# A nanobody against a Clostridium thioesterase

A phenylalanine on a loop was the landmark of this site, an aromatic ring beside a stretch of β-sheet that mixed polar and greasy side chains. The target was a predicted thioesterase from Clostridium kluyveri, possibly just one domain of it, and the binder was a nanobody. All the structures and binding changes here came from computer predictions, and none from the bench.

The target sequence: MDYKKLIEKRNKPGDFATDIGVKILEIREGYACGELLIKKVHINPINAVHGGVIFTFADMVGASSTAFCENRVATLNGTINFLNAAIGVEKLIAEASVIKHGKNTMVVNVNITDEKETFVASTTFTYYILKKMKITFEDEN

The starting nanobody: QVQLQESGGGLVQAGGSLRLSCAVSGITFSSAYLYWYRQAPGKQRELVAIINKKGKTGYADSAKGRFTISRDNTKNTVYLQMDNLKPEDTAVYYCNAQTRRGAYWGQGTQVTVSS

Folding the sequences together gives this model.
């Protein structure tokens, strides 16, 4: 798997992840890291990053950590523990690690910190492996 | 063979303190994420605290200001110092280590806080 090319493809404008501002920084076997620069659209009226934004960011980076299976995945469930409110932060950083690789599913942990390494959230996602949908790098005709 | 062994649980009166330990073998401890979870009777297991390889910590709201997670990489041991204990802290406490090879759980240690 060419992870550098995969990162470039996933960071291209025009999909939901890049429209939110998610940037994948690294993909390795069972691991991914991403960042989200905080913009006004991400924050609620009390100047905290919206919990749904944090969940979405974690899910997207979590899904990237599964790329070593060479198939697309679908999110089956996700659980989030909010540890500290992200108020006035510059960016969020997500680190995803695959903690179980089953026959049809993967379990992934994603930890979210701010630019000062303060923990914002800890999450667990279960992904279903779409065994008929391989990850591709080229546009389909 | 990965092994996680918790100790330090027991019965304590409200307002008291306990220190839990978890000795870890069979992994590269210095690079692992380390967690404490707890499970009270009839409840789902919940996160209490997390510590990364750099020693940065995070706490659930129920633990903030009362509990301290720490690690000793020379002893391959993660600790949970629990102060000002309350009856609602009564639970089985589990350590968990996460590496690139997987997640590993200890057997748990009972903490009982009497009112």
């Amino acid at each position: 798997m060419d992870y550098k090319k995969l990162i470039e493809k996933r960071n291209k404008p025009g999909d939901f992840a890049t429209d939110i501002g998610v940037k994948i920084l690294e993909i390795r076997e069972g691991y991914a890291c991403g960042e989200l620069l905080i913009k006004k659209v991400h924050i609620n009226p009390i100047n905290a990053v919206h919990g749904g934004v944090i969940f979405t960011f974690a899910d997207m980076v979590g899904a990237s950590s599964t790329a070593f299976c060479e198939n697309r995945v679908a999110t089956l469930n996700g659980t989030i523990n909010f540890l500290n409110a992200a108020i006035g932060v510059e960016k969020l950083i997500a680190e995803a690690s695959v903690i179980k690789h089953g026959k049809n599913t993967m379990v992934v942990n994603v930890n979210i910190t701010d630019e000062k390494e303060t923990f914002v959230a800890s999450t667990t996602f279960t992904y279903y492996i779409l065994k008929k949908m391989k990850i591709t790098f080229e546009d389909e005709n | 063979q990965v092994q996680l062994q918790e100790s330090g649980g027991g019965l304590v009166q409200a307002g008291g303190s306990l220190r839990l330990s978890c000795a870890v073998s069979g992994i590269t401890f210095s690079s692992a994420y380390l967690y404490w979870y707890r499970q009270a009777p009839g409840k789902q297991r919940e996160l209490v605290a997390i510590i990364n390889k750099k020693g940065k910590t995070g706490y659930a709201d129920s633990a903030k200001g009362r509990f301290t997670i720490s690690r000793d990489n020379t002893k391959n041991t993660v600790y949970l110092q629990m102060d000002n204990l309350k009856p609602e802290d009564t639970a089985v406490y589990y350590c968990n280590a996460q590496t690139r090879r997987g997640a590993y759980w200890g057997q748990g240690t009972q903490v009982t806080v009497s009112s």

Numbering ran sequentially along each chain, without an antibody scheme. At the outset, the nanobody's Tyr33 and Ile50 rested against that landmark, Phe119. Its Tyr35 hydrogen-bonded to the target's Asn109 and Asn111, and its Lys54 formed a salt bridge with the target's Glu117. Each design swapped nanobody residues in the current lead, initially this starting sequence.

## The CDR3 rim and the face around Phe119

We began with R100Y, and the variant and the current lead were predicted to bind about the same. Arg100, in CDR3, had sat near the target's Arg28, positive against positive. Tyrosine removed that pairing but only grazed the target's Gly30 and Val98. Perhaps the repulsion had cost little. The lead stood.

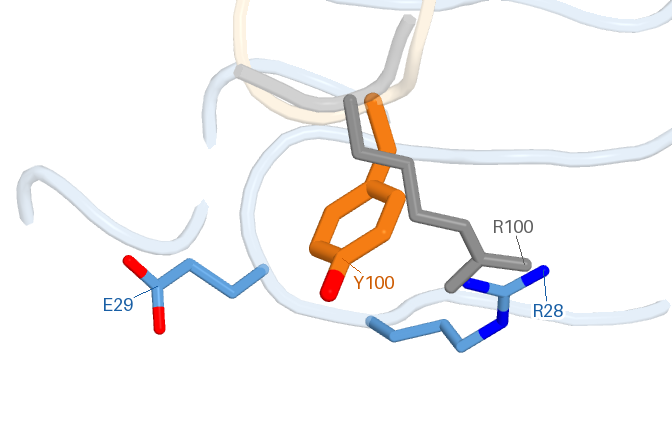
R100Y near the target's Arg28 and Glu29, with the old side chain in gray, the new one in orange and target residues in blue. Here and below, any dashes link polar atoms that lie close in one sampled model; the discussion ignores those that don't recur across predictions.

With Y33F+T57I in place, predicted binding fell sharply. Tyr33, in CDR1, had hydrogen-bonded to the target's Glu95 and leaned on Phe119. Phenylalanine, lacking the hydroxyl, kept neither contact and settled against the target's Asn111. In CDR2, position 57 brushed Phe119 as either residue. The lost hydrogen bond was a plausible cause, but the swaps came together, and both were dropped.

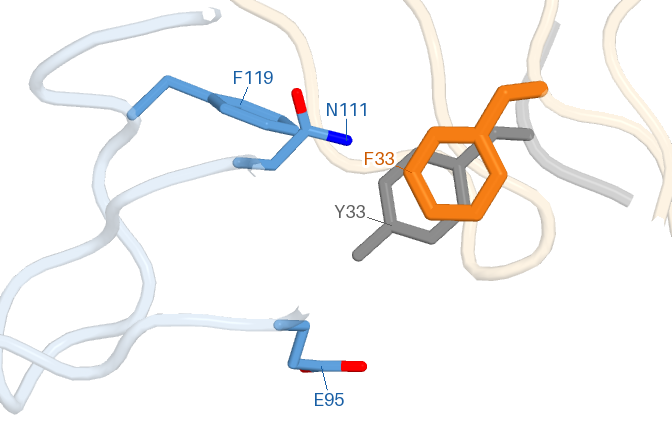
Y33F with the target's Glu95, Asn111 and Phe119.

Carrying T57S+G58S, the nanobody was predicted to bind far worse than the current lead. Both original CDR2 residues had lightly touched Phe119. The variant could not be placed reliably on the target, so there were no new contacts to read, and neither swap was kept.

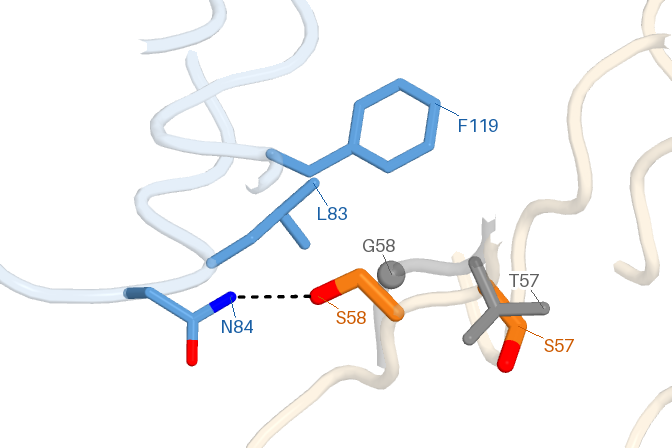
T57S+G58S beside the target's Leu83, Asn84 and Phe119.

Next came K56V+R100Y, and variant and lead were expected to bind about equally. Lys56, in CDR2, had lain against the target's Glu117. Valine kept that contact and added Phe119, while Tyr100 again skimmed Gly30 and Val98. Trading two positive charges for these contacts brought no net gain, and the lead stayed.

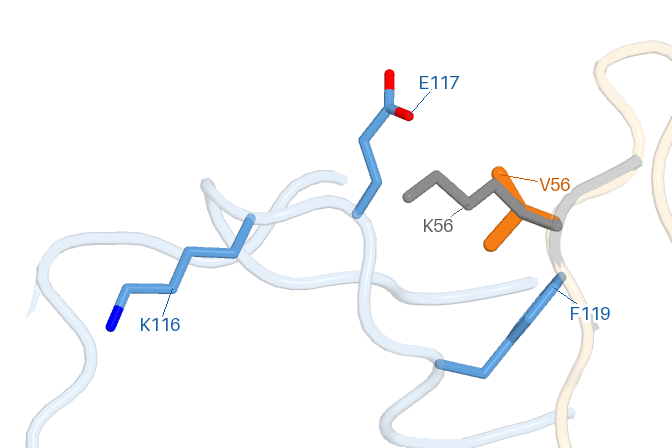
K56V beside the target's Lys116, Glu117 and Phe119.

## The sheet at Ile99 and the CDR2 flank

With Q98H in place, predicted binding rose. This CDR3 position sat against the target's Ile99 and Asn109 both before and after, so the contacts alone did not explain the gain. A flat, partly polar ring may have fitted between a greasy side chain and an amide better than flexible glutamine did. This design became the current lead.

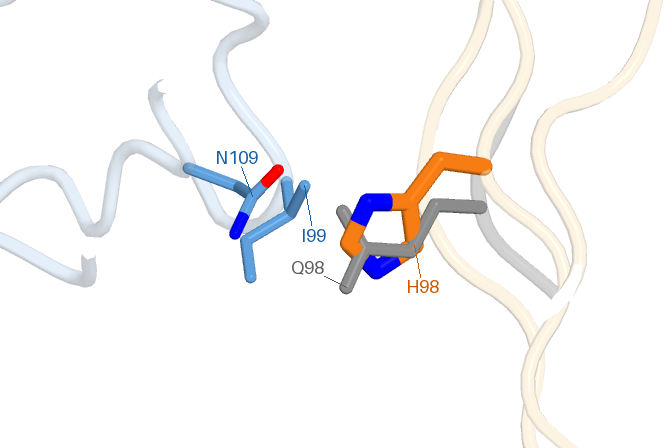
Q98H against the target's Ile99 and Asn109.

Carrying K56V+A103S, the nanobody was predicted to bind much like the current lead. Position 56 exchanged its contact with the target's Glu117 for one with Phe119. In CDR3, serine rested on the target's Ile99 as alanine had, with no new hydrogen bond for its hydroxyl. Neither swap went forward.

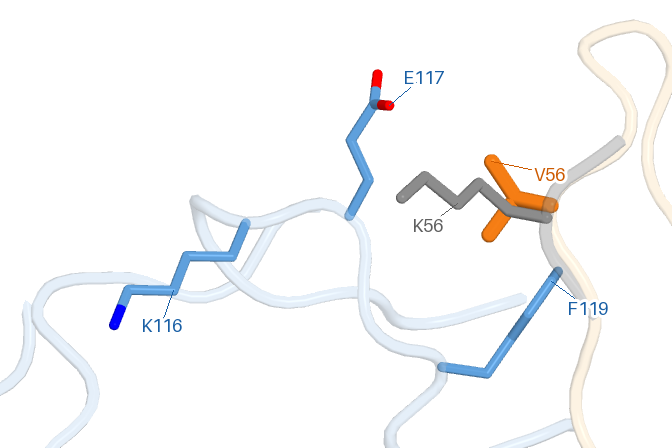
K56V with the target's Lys116, Glu117 and Phe119.

Then came K56M+G58S, and the variant was modelled as binding far more weakly than the lead. Lys56 had contacted the target's Glu117, and Gly58 had grazed Leu83 and Phe119, but the variant found no dependable placement. Both designs containing Ser58 had now behaved this way, which cast suspicion on it without isolating it. The pair was discarded.

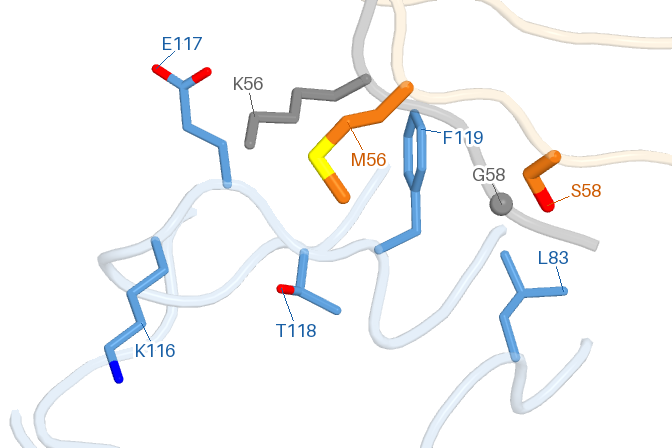
K56M+G58S near the target's Leu83, Glu117 and Phe119.

With G58A alone, predicted binding fell. The added methyl group turned glycine's light touch on the target's Leu83 and Phe119 into fuller contact, yet the design was worse. The likely reading was that this spot had little room, or needed a backbone shape that glycine adopts most easily. Gly58 stayed.

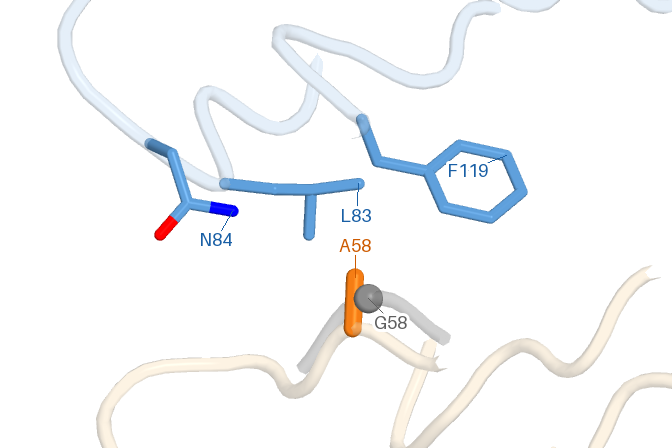
G58A facing the target's Leu83, Asn84 and Phe119.

Carrying H98I, the nanobody was expected to bind about as well as the current lead. Isoleucine met the same target residues, Ile99 and Asn109. So a ring was evidently not required, and perhaps both side chains simply filled the space more snugly than glutamine. His98 was retained.

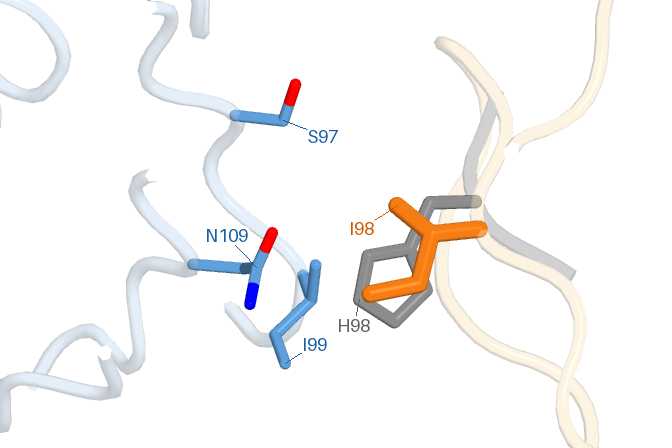
H98I beside the target's Ser97, Ile99 and Asn109.

## CDR3 along the target's strand

We came to T57S+G102Y, and the variant was predicted to bind tighter than the lead. Ser57 brushed Phe119 as threonine had. In CDR3, Gly102 had grazed the target's Val98, and tyrosine only grazed Val98 and Ile99.

The larger changes were next door. The nanobody's Arg101 gained a salt bridge with the target's Glu29, and its Ala103 formed a backbone-to-backbone hydrogen bond with Ile99. Replacing a flexible glycine may have settled the loop against the strand, although neither swap was tested alone. Both entered the current lead.

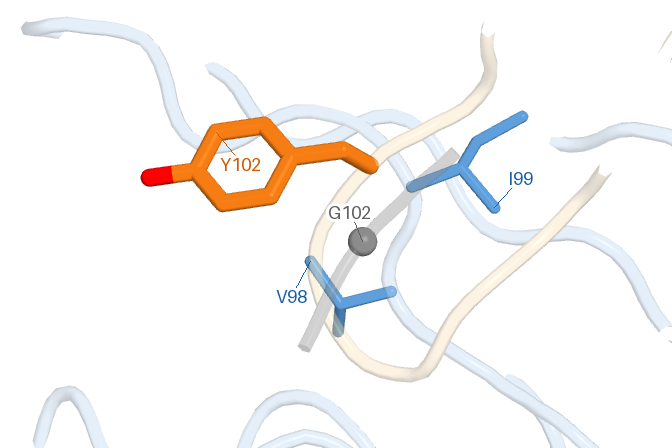
G102Y alongside the target's Val98 and Ile99.

With S57I+H98Q in place, predicted binding dropped steeply. The swapped positions kept their target neighbours, Phe119 for position 57 and Ile99 and Asn109 for position 98, but the nanobody's Tyr33 lost its contact with Phe119. Glutamine undid an earlier gain. Ile57 may also have contributed, since both designs containing it separated residue 33 from Phe119. The lead was unchanged.

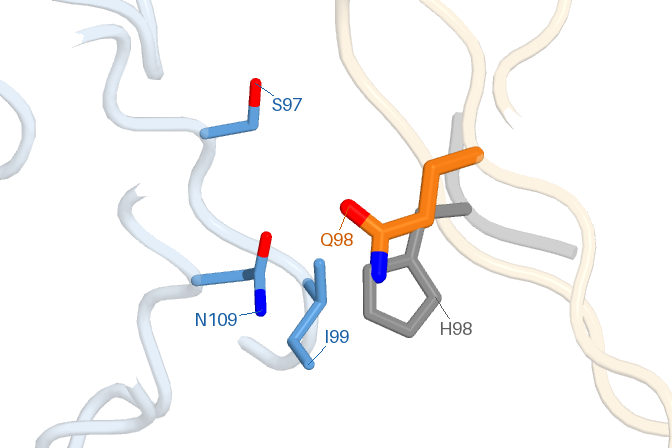
H98Q with the target's Ser97, Ile99 and Asn109.

Carrying S30D+R101L, the nanobody was predicted to bind better than the current lead. Position 30, in CDR1, had no stable target contact either way. Position 101 gave up its salt bridge with Glu29, and leucine instead nestled against the target's Phe68 and Val98, making a backbone-to-backbone hydrogen bond with Val98. The nanobody's Arg100 also gained contact with the target's Gly30.

Covering a greasy patch plausibly outweighed an ion pair that had to compete with water, though a contribution from Asp30 could not be excluded. This design became the lead.

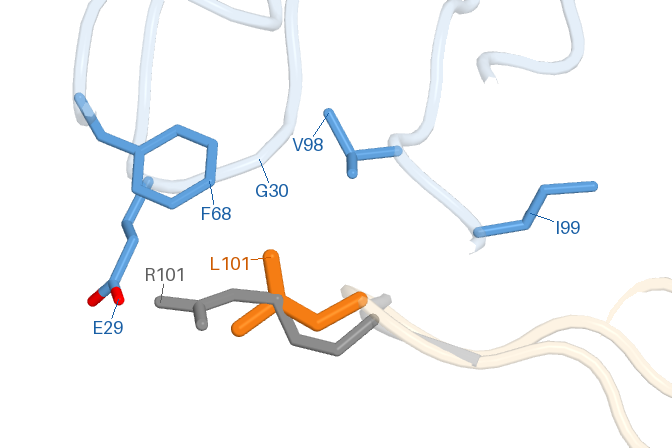
R101L among the target's Glu29, Gly30, Phe68, Val98 and Ile99.

Next was L101W+A103T, and the two nanobodies were computed to bind about the same. Tryptophan kept leucine's contacts and reached the target's Glu29 and Gly30 as well. Thr103 held Ile99 as alanine had, and the nanobody's Tyr102 gained a backbone hydrogen bond to that same target residue. The extra contacts brought no advantage, so the lead stood.

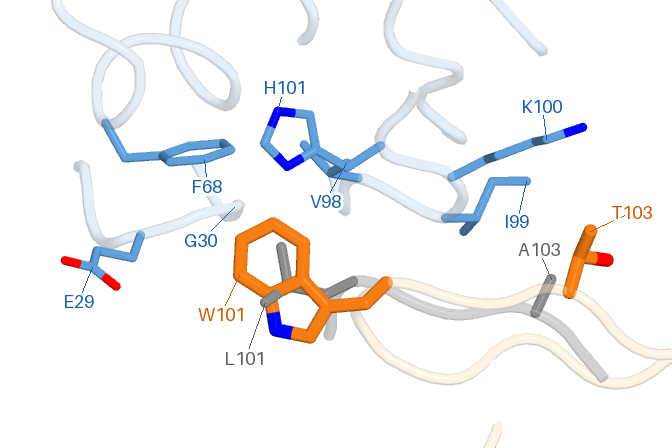
L101W+A103T near the target's Glu29, Phe68, Val98 and Ile99.

With L101F+Y102R in place, predicted binding stayed roughly level. Phenylalanine likewise kept leucine's contacts and extended to the target's Glu29 and Gly30. Where Tyr102 had skimmed Val98 and Ile99, arginine bonded to Ile99 backbone to backbone, which needs no particular side chain. Leucine apparently covered the useful surface already, and neither swap was adopted.

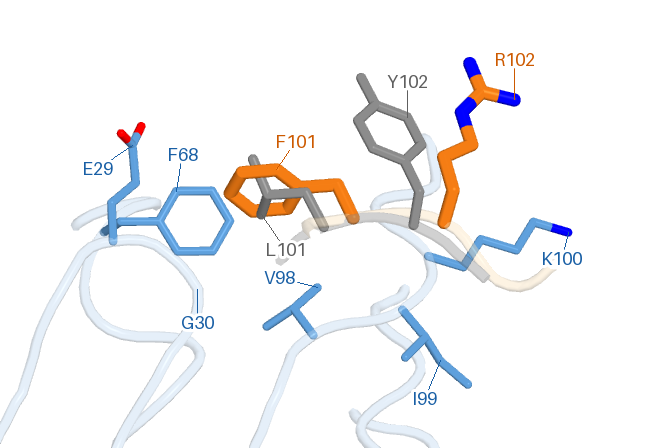
L101F+Y102R near the target's Glu29, Phe68, Val98 and Ile99.

## CDR2 beside Phe119, and the Glu29 loop

Carrying G58D, the nanobody was predicted to bind far worse than the current lead. Glycine had just touched Phe119, and with aspartate no trustworthy complex emerged. If even a methyl group was unwelcome here, a larger, charged group beside an aromatic ring was probably harder still to accommodate. Glycine was kept.

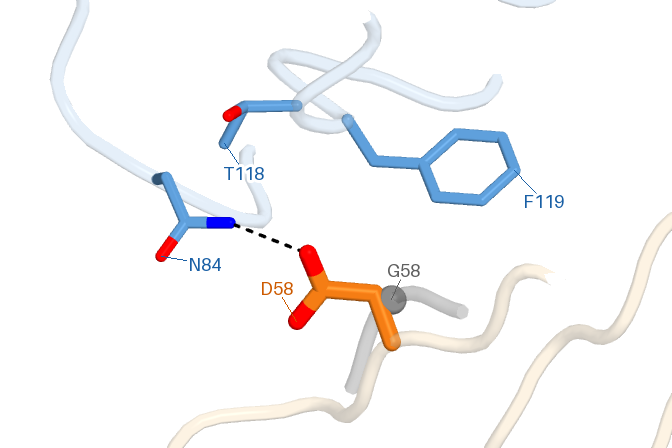
G58D near the target's Asn84, Thr118 and Phe119.

Then came G58N+R100F, and the variant was expected to bind far more weakly than the lead. Gly58 had brushed Phe119, while Arg100 by now lay against the target's Glu29 and Gly30 and hydrogen-bonded to the Glu29 backbone. The variant's position on the target was too uncertain to read. Asn58 fitted the pattern at that position, but losing Arg100 may have mattered too. Both swaps were dropped.

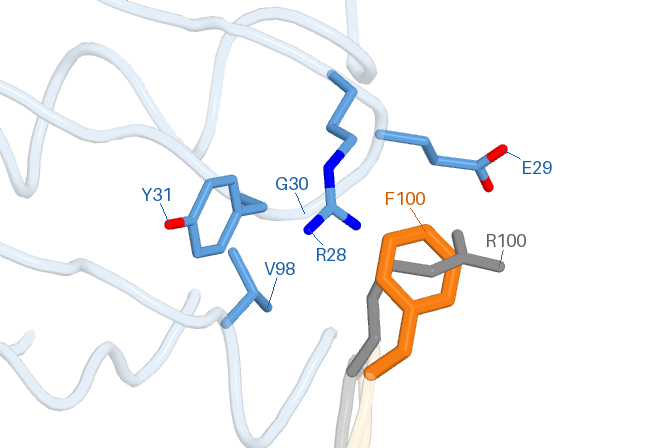
R100F near the target's Arg28, Glu29, Gly30, Tyr31 and Val98.

## The whole interface

The best design overall carried S30D+T57S+Q98H+R101L+G102Y. It was predicted to bind far better than the starting nanobody, with a confidently modelled interface.

Its sequence: QVQLQESGGGLVQAGGSLRLSCAVSGITFDSAYLYWYRQAPGKQRELVAIINKKGKSGYADSAKGRFTISRDNTKNTVYLQMDNLKPEDTAVYYCNAHTRLYAYWGQGTQVTVSS

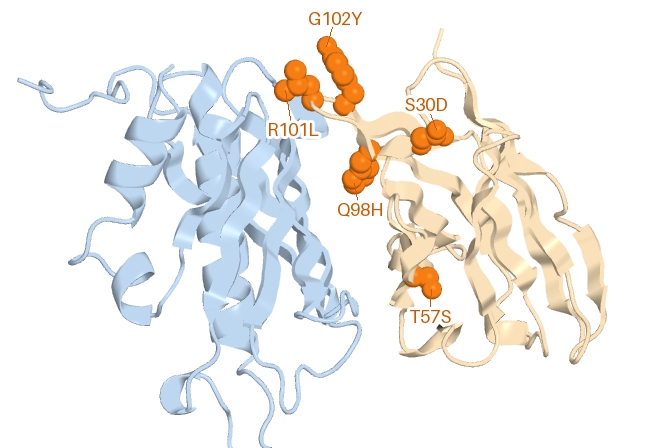
The whole final complex, with the target in pale blue, the nanobody in pale orange and side chains that differ from the start as orange spheres.

So what did this target want? Around Phe119, the predictions favored a close fit from the nanobody's Tyr33, Ile50 and Asn52, with the Tyr33 hydroxyl reaching the target's Glu95. The nanobody's Tyr35, Lys54 and Lys64 supplied polar contacts with Asn109 and Asn111, Glu117, and Leu83 and Asn84, respectively, though these three positions were never varied.

Along the strand, the predictions favored histidine or isoleucine at nanobody position 98, a hydrophobic side chain at 101 against the target's Phe68 and Val98, and CDR3 backbone hydrogen bonds to Val98 and Ile99. Leucine sufficed at 101, while positions 102 and 103 tolerated some variety.

Above all, the predictions favored keeping glycine at nanobody position 58, since every design that replaced it fared worse. They also argued against glutamine at 98 and, less certainly, against isoleucine at 57 or losing the Tyr33 hydroxyl.